Mutating a nanobody against a DUF2384 domain-containing protein

The target was a DUF2384 domain-containing protein from Alcaligenaceae. Its site was largely helical, a hydrophobic patch bordered by polar and charged residues, and the binder was a 114-residue nanobody. All structures and binding effects described here came from computation, not measurement.

Target sequence: MTESQRVSSIKAGLQTIWADAIKNAFEVSSPNMLVLMNLSSSTLERRRKSAQPLDLVASERLDRIASVALMAEGVFEDQEAAARWMSSSNVALGGDAPVMLCETELGARQVRRVLNALEWGGVV

Starting nanobody: QVQLVETGGGLVQPGGSLRLSCTASGFTSLIYVYTWYRQAPGKQRELVAVISYNNKDTNYTDSVRGRFTISRDNTKNMVYLQMNSLKPEDTAVYYCNVQGQDSWGQGTQVTVSS

Folding the sequences together gives this model.
């Protein structure tokens, strides 16, 4: 997905079901998923019930998590291995799960750096 | 990049049924969400239905809830839209897509008229 396509999708608003897909793939608790989106449970449920897209902030946060997750799937070339890696405590990341570090852009940048290191070393 | 091809459209009388198919090819992901959109002449493209990769989560726009069913066959990379109790206002070109991709196929025409 190009950067232009990502910007267009974020401005249009992402569907709440994408948050559910991420939550299920990486076994994120409901409270933690709300933290990742910076969203109240009542707002999320209201938008889900009416099939309304998320607001710009929540959409940008989901896109960031999704972008890192897709990178991980590419690096591992194994969807389940990438999911386990994204959801598991990681010593190289200070003991945090990569998916939870994606709450911030700086955390996501750290995750991408580790993924780049794995890809560079694994492409022998 | 996922490539999507829609089939199954046609002309049908009010109250009739159609099943649309979407063949997805290319890279797949556990976090993909598959969508059906439709666009009537002179109108903006609107969401119809969504389904998660693992088939656990679905949602529908209110105008089709209870009449349309989205489903997915993981083994064949197929997404389906079963449309029942069709109405003239369902007439549109139907598109399938992956959430977050602004890449659209040609769509499939559904026409509901007497």
């Amino acid at each position: 997905m190009t950067e232009s396509q990502r910007v267009s999708s974020i401005k249009a608003g992402l569907q709440t079901i994408w948050a559910d897909a991420i939550k299920n793939a990486f076994e994120v608790s409901s409270p933690n998923m709300l933290v990742l989106m910076n969203l109240s449970s009542s707002t999320l449920e209201r938008r889900r019930k009416s099939a309304q897209p998320l607001d710009l902030v929540a959409s940008e946060r989901l896109d960031r998590i999704a972008s890192v997750a897709l990178m991980a799937e590419g690096v591992f070339e194994d969807q389940e291995a990438a999911a386990r890696w994204m959801s598991s405590s990681n010593v190289a990341l200070g003991g945090d799960a990569p998916v939870m570090l994606c709450e911030t852009e700086l955390g996501a940048r750290q995750v991408r750096r580790v993924l780049n290191a794995l890809e560079w070393g694994g492409v022998v | 990049q996922v490539q999507l091809v829609e089939t199954g459209g046609g002309l049908v009388q009010p109250g009739g049924s159609l099943r649309l198919s979407c063949t997805a090819s290319g890279f797949t992901s556990l976090i993909y969400v598959y969508t059906w959109y439709r666009q009537a002449p002179g109108k903006q493209r609107e969401l119809v239905a969504v389904i998660s990769y693992n088939n656990k989560d679905t949602n529908y726009t209110d105008s089709v809830r209870g009449r349309f069913t989205i489903s997915r066959d993981n083994t064949k990379n197929m997404v389906y839209l079963q449309m029942n109790s069709l109405k003239p206002e369902d007439t549109a070109v139907y598109y399938c897509n992956v959430q977050g991709q602004d890449s659209w196929g040609q769509g499939t025409q559904v026409t509901v008229s007497s």

Numbering is sequential along each chain, without an antibody scheme. In the starting model, the nanobody's CDR1 set I31 and V33 against the patch, which included target I17, W18 and F26. CDR2 lay near target D20 and N24, and CDR3 reached target Q5 and S9. Each variant was made from the template, meaning the best design so far.

The N59G+D102T variant was predicted to perform worse than the template. Binder N59 in CDR2 had hydrogen-bonded to the backbone of target R48, and binder D102 to target S8. Glycine has no side chain to offer, and threonine lacks aspartate's carboxylate, so either loss could have mattered. The variant could not be placed reliably.

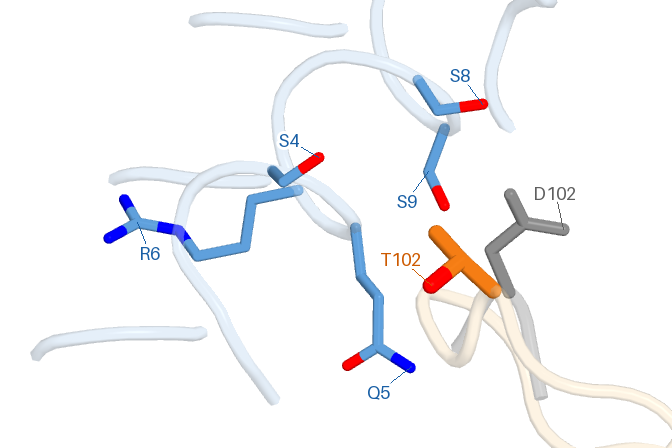
D102T overlaid on the template's pose near target Q5 and S8, with the old side chain gray, the new one orange and target residues blue. Throughout, dashed lines are the polar contacts of just the one model drawn; the discussion ignores those that don't recur across predictions.

The L30F+S52P+D102Y mutations severely compromised predicted affinity. Binder L30 had rested against target Q79, S52 had grazed target I17, and D102 had met target Q5 and S8. No trustworthy pose emerged, but the aromatic rings may have crowded these surfaces, or proline may have strained CDR2.

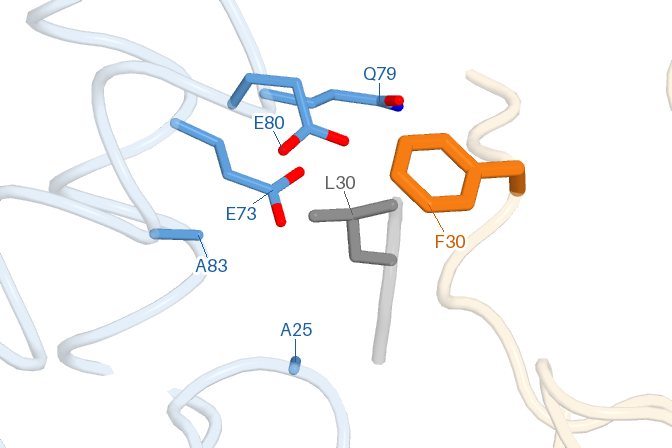
L30F overlaid on the template's pose near target E73, Q79 and A83.

There was reason to expect that L30Q+G100T made binding much weaker. The backbones of binder L30 and G100 had hydrogen-bonded to target E73 and S9, respectively, and the new contacts were uncertain. Glutamine may have been too polar to replace leucine, or threonine too restrictive for the CDR3 backbone.

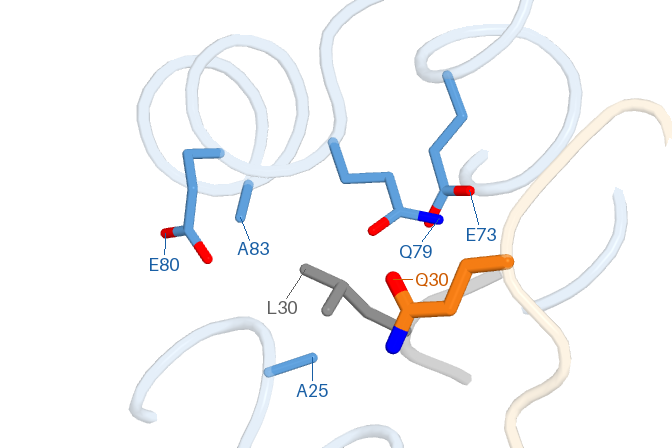
L30Q overlaid on the template's pose near target A25, E73 and Q79.

The computed outcome of V33I+Q99N was a more stable complex. Binder I33 kept valine's contacts with target I17 and W18, its extra carbon perhaps filling the space better. In CDR3, the shorter N99 retained target W18 but gave up L14 and Q15. Backbone hydrogen bonds from binder I31 and G100 also disappeared, so the contacts did not readily explain the gain. Both mutations entered the template.

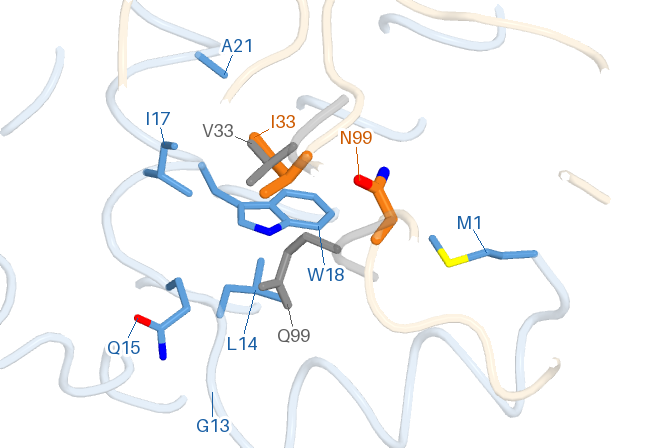
V33I and Q99N beside target Q15, I17 and W18.

The L30I+S52A variant was expected to bind far less tightly than this new template. Binder L30 had lain against target Q79, and S52 against target I17. The mutations moved a side-chain branch and removed a hydroxyl, but without a dependable pose the large drop went unexplained.

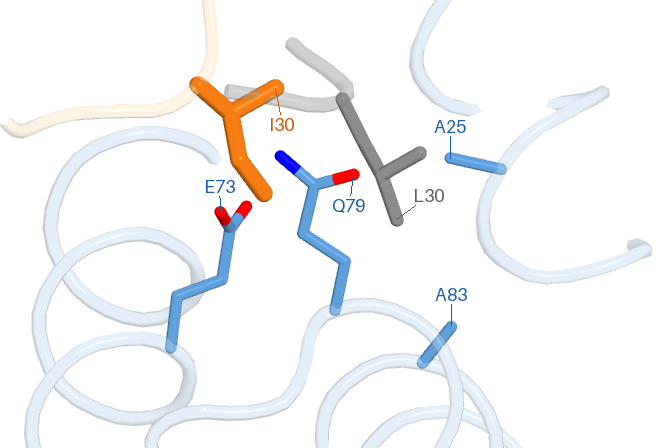
L30I overlaid on the template's pose near target A25, Q79 and A83.

In the modelling, the I33L+D57N variant performed far worse than the template. Binder I33 had covered target I17 and W18, while D57 had hydrogen-bonded to target N24 beside the similarly charged D20. Asparagine should ease that repulsion, yet no convincing complex formed. Leucine's shape may have fitted poorly, or the aspartate may have been useful despite its charge.

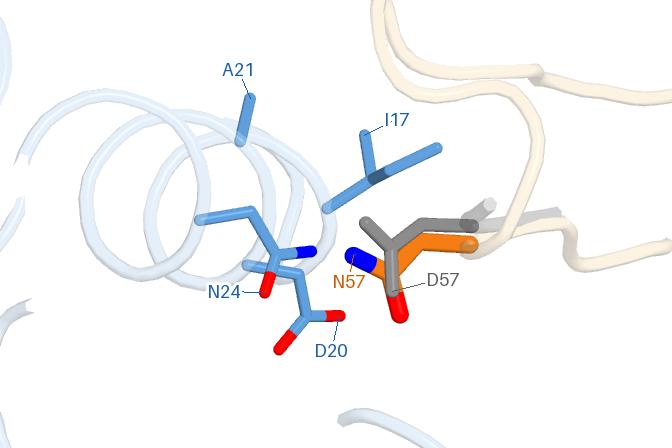
D57N overlaid on the template's pose near target D20 and N24.

The L30I+S52A+N55S mutations boosted predicted affinity and were carried forward. Binder I30 reached beyond target Q79 to the nonpolar A25, F26 and A83, and A52 stayed against target I17. Only N55S distinguished this variant from the unsuccessful L30I+S52A, so it made the difference in this background. Binder S55 merely brushed target N24, where N55 had made no lasting contact, which suggested an indirect effect, perhaps on the shape of CDR2.

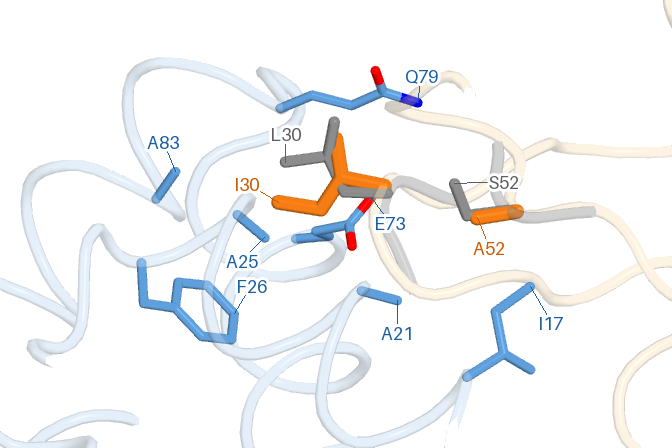
L30I and S52A beside target I17, F26, Q79 and A83.

The models gave reason to expect much weaker binding from S29V+S55P. Valine lacks the hydroxyl with which binder S29 had hydrogen-bonded to target E73, and proline may have distorted CDR2 near target N24. Neither new residue could be located with confidence.

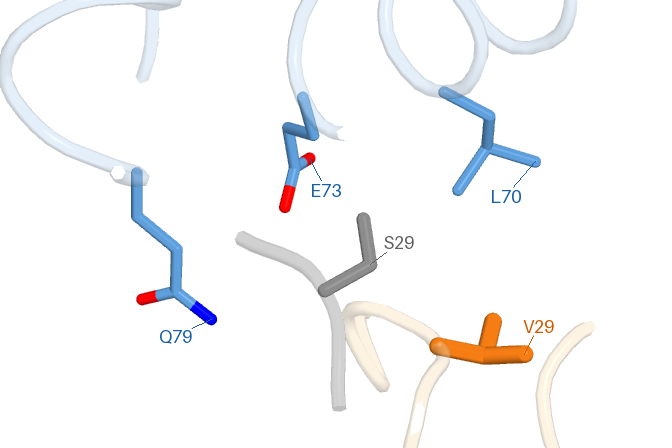
S29V overlaid on the template's pose near target L70 and E73.

The predicted result of F27S+T28Y was a greatly destabilized complex. Binder Y28 leaned on target Q79 and kept the backbone hydrogen bond, but lost the one from threonine's side chain. Binder S27 gave up a faint contact with target L70. Removing the phenylalanine may also have deprived CDR1 of internal support.

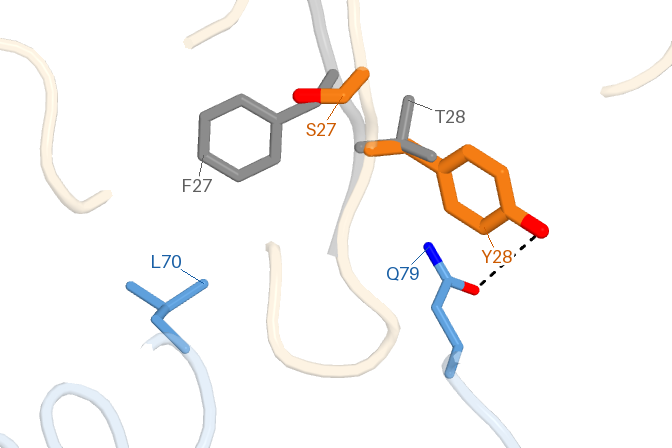
F27S and T28Y near target L70 and Q79.

By prediction, the I31L+Q101L variant bound far less tightly than the template. Binder L31 still met target F26 and A66 but exchanged L70 for I22, while L101 lost glutamine's light touch on target M1. The nanobody shifted, separating its I33 from target W18. Even an isomeric swap may have disturbed the fit, although Q101L could have contributed.

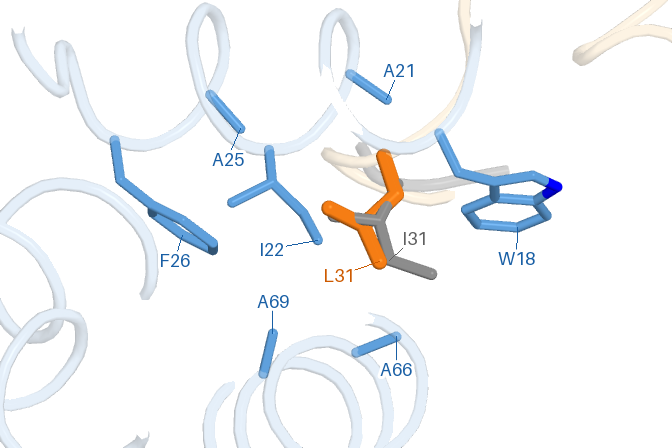
I31L among target W18, I22, F26 and A66.

Against the target, the Y34F+D102E variant was computed to perform far better, and it became the template. Neither tyrosine nor phenylalanine at binder position 34 made steady target contact, and E102 lay against target Q5 as aspartate had. Elsewhere, binder I31 gained target W18 and A21 while losing L70, and binder I30 traded target A25 for A82. CDR1 may have settled more snugly, but neither mutation could be credited alone.

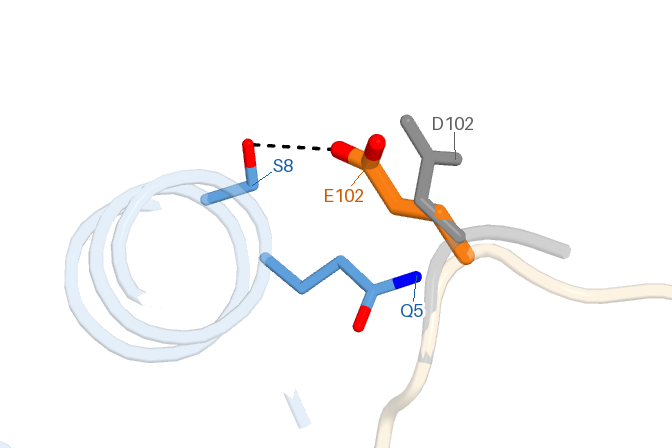
D102E near target Q5 and S8.

The V50L+N59R mutations sharply reduced modelled affinity. Binder V50 had touched target I17, and N59 had hydrogen-bonded to the backbone of target R48. Neither replacement held a contact, and the altered pose drew binder I33 off target W18. The longer side chains may not have fitted this face of CDR2.

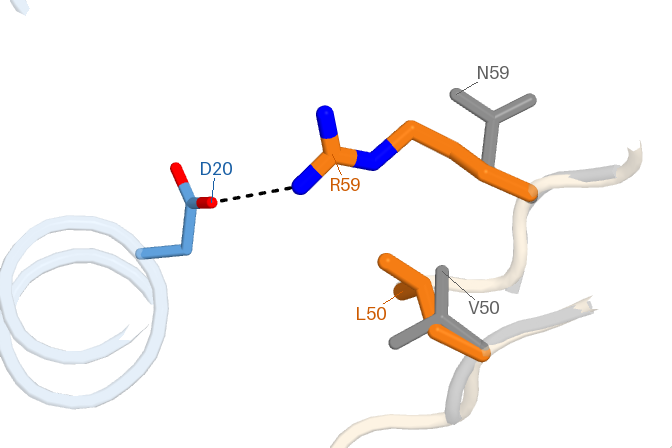
V50L and N59R near target D20, with the template overlaid on the variant's pose.

Much weaker binding was to be expected from S29E+I31N. Although the new pose was unresolved, glutamate would replace a hydrogen-bond donor with a negative charge beside target E73. Asparagine would put a polar amide where binder I31 had nestled among target W18, A21, I22, F26 and A66.

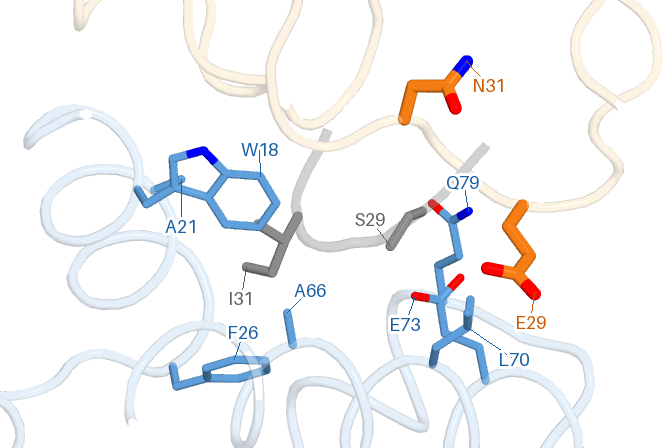
S29E and I31N overlaid on the template's pose near target W18, F26 and E73.

The modelled outcome of S29H+D57Y was a far less stable complex, with no reliable geometry. Binder H29 may have been too bulky to reproduce serine's bond to target E73. Tyrosine removed the negative charge near target D20 but added a large ring, and any benefit was hidden in the pair.

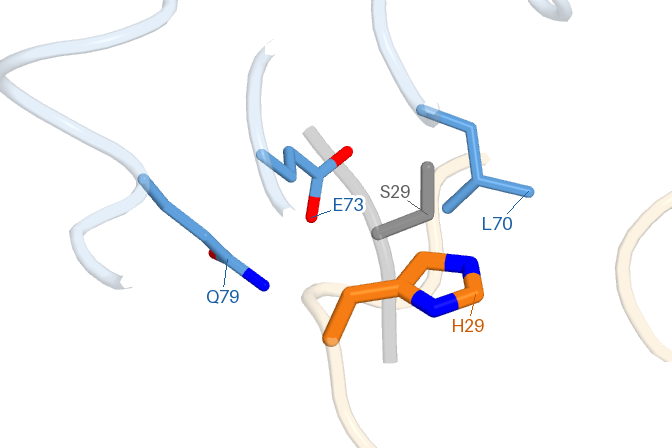
S29H overlaid on the template's pose near target E73 and Q79.

The A52P+N59S variant was predicted to bind about as tightly as the template, which was retained. Binder P52 met target N24 instead of I17 and A21, and S59 lost the bond to target R48. As the nanobody moved, new contacts, including binder F27 with target E73, may have compensated.

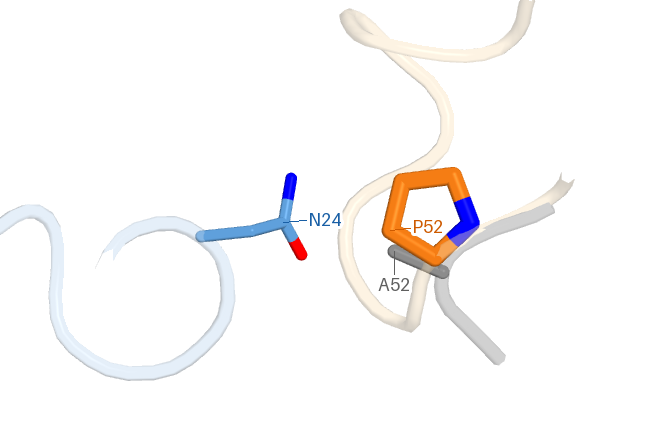
A52P near target N24, with the template overlaid on the variant's pose.

The I30G+T58V variant performed far worse than the template in the predictions and gave no credible pose. Binder I30 had fitted against target F26, E73, Q79, A82 and A83, whereas T58 had only skimmed target I17. Losing the isoleucine side chain seemed the likelier cause, though it was not tested alone.

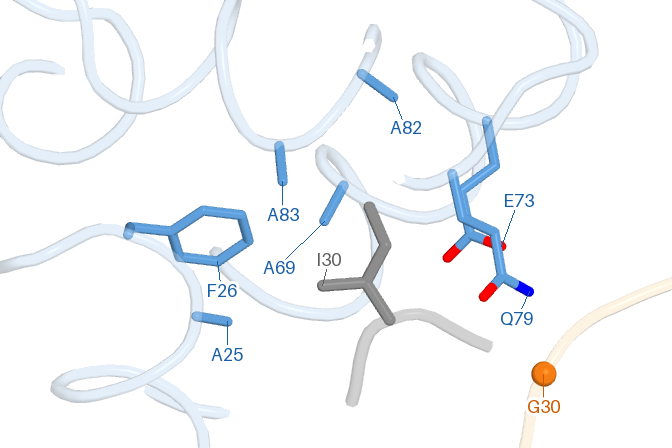
I30G overlaid on the template's pose near target F26, Q79 and A83.

The best design overall carried L30I+V33I+Y34F+S52A+N55S+Q99N+D102E. It was predicted to bind far better than the starting nanobody, with a confidently modelled interface.

Final nanobody: QVQLVETGGGLVQPGGSLRLSCTASGFTSIIYIFTWYRQAPGKQRELVAVIAYNSKDTNYTDSVRGRFTISRDNTKNMVYLQMNSLKPEDTAVYYCNVNGQESWGQGTQVTVSS

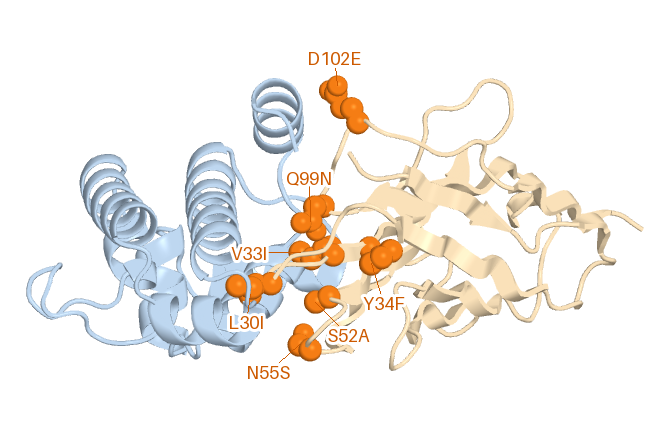
The final complex, with the target pale blue, the nanobody pale orange and the side chains that differ from the start as orange spheres.

The predictions favored a binder anchored by CDR1, with isoleucines at positions 30, 31 and 33 covering the hydrophobic surface around target I17, W18 and F26. Beside them, the small hydroxyl residues T28 and S29 hydrogen-bonded to target Q79 and E73. Compact V50, A52 and S55 suited CDR2, while CDR3 placed N99 on target W18 and E102, favored together with F34, on target Q5.

Because mutations came in groups, the warnings were tentative. The predictions argued against polar residues at binder positions 30 and 31, glycine or phenylalanine at 30, leucine at 31 or 33, replacing S29, and enlarging positions 50 and 59 together. Neither variant that removed the charge of binder D57 helped, despite its closeness to target D20.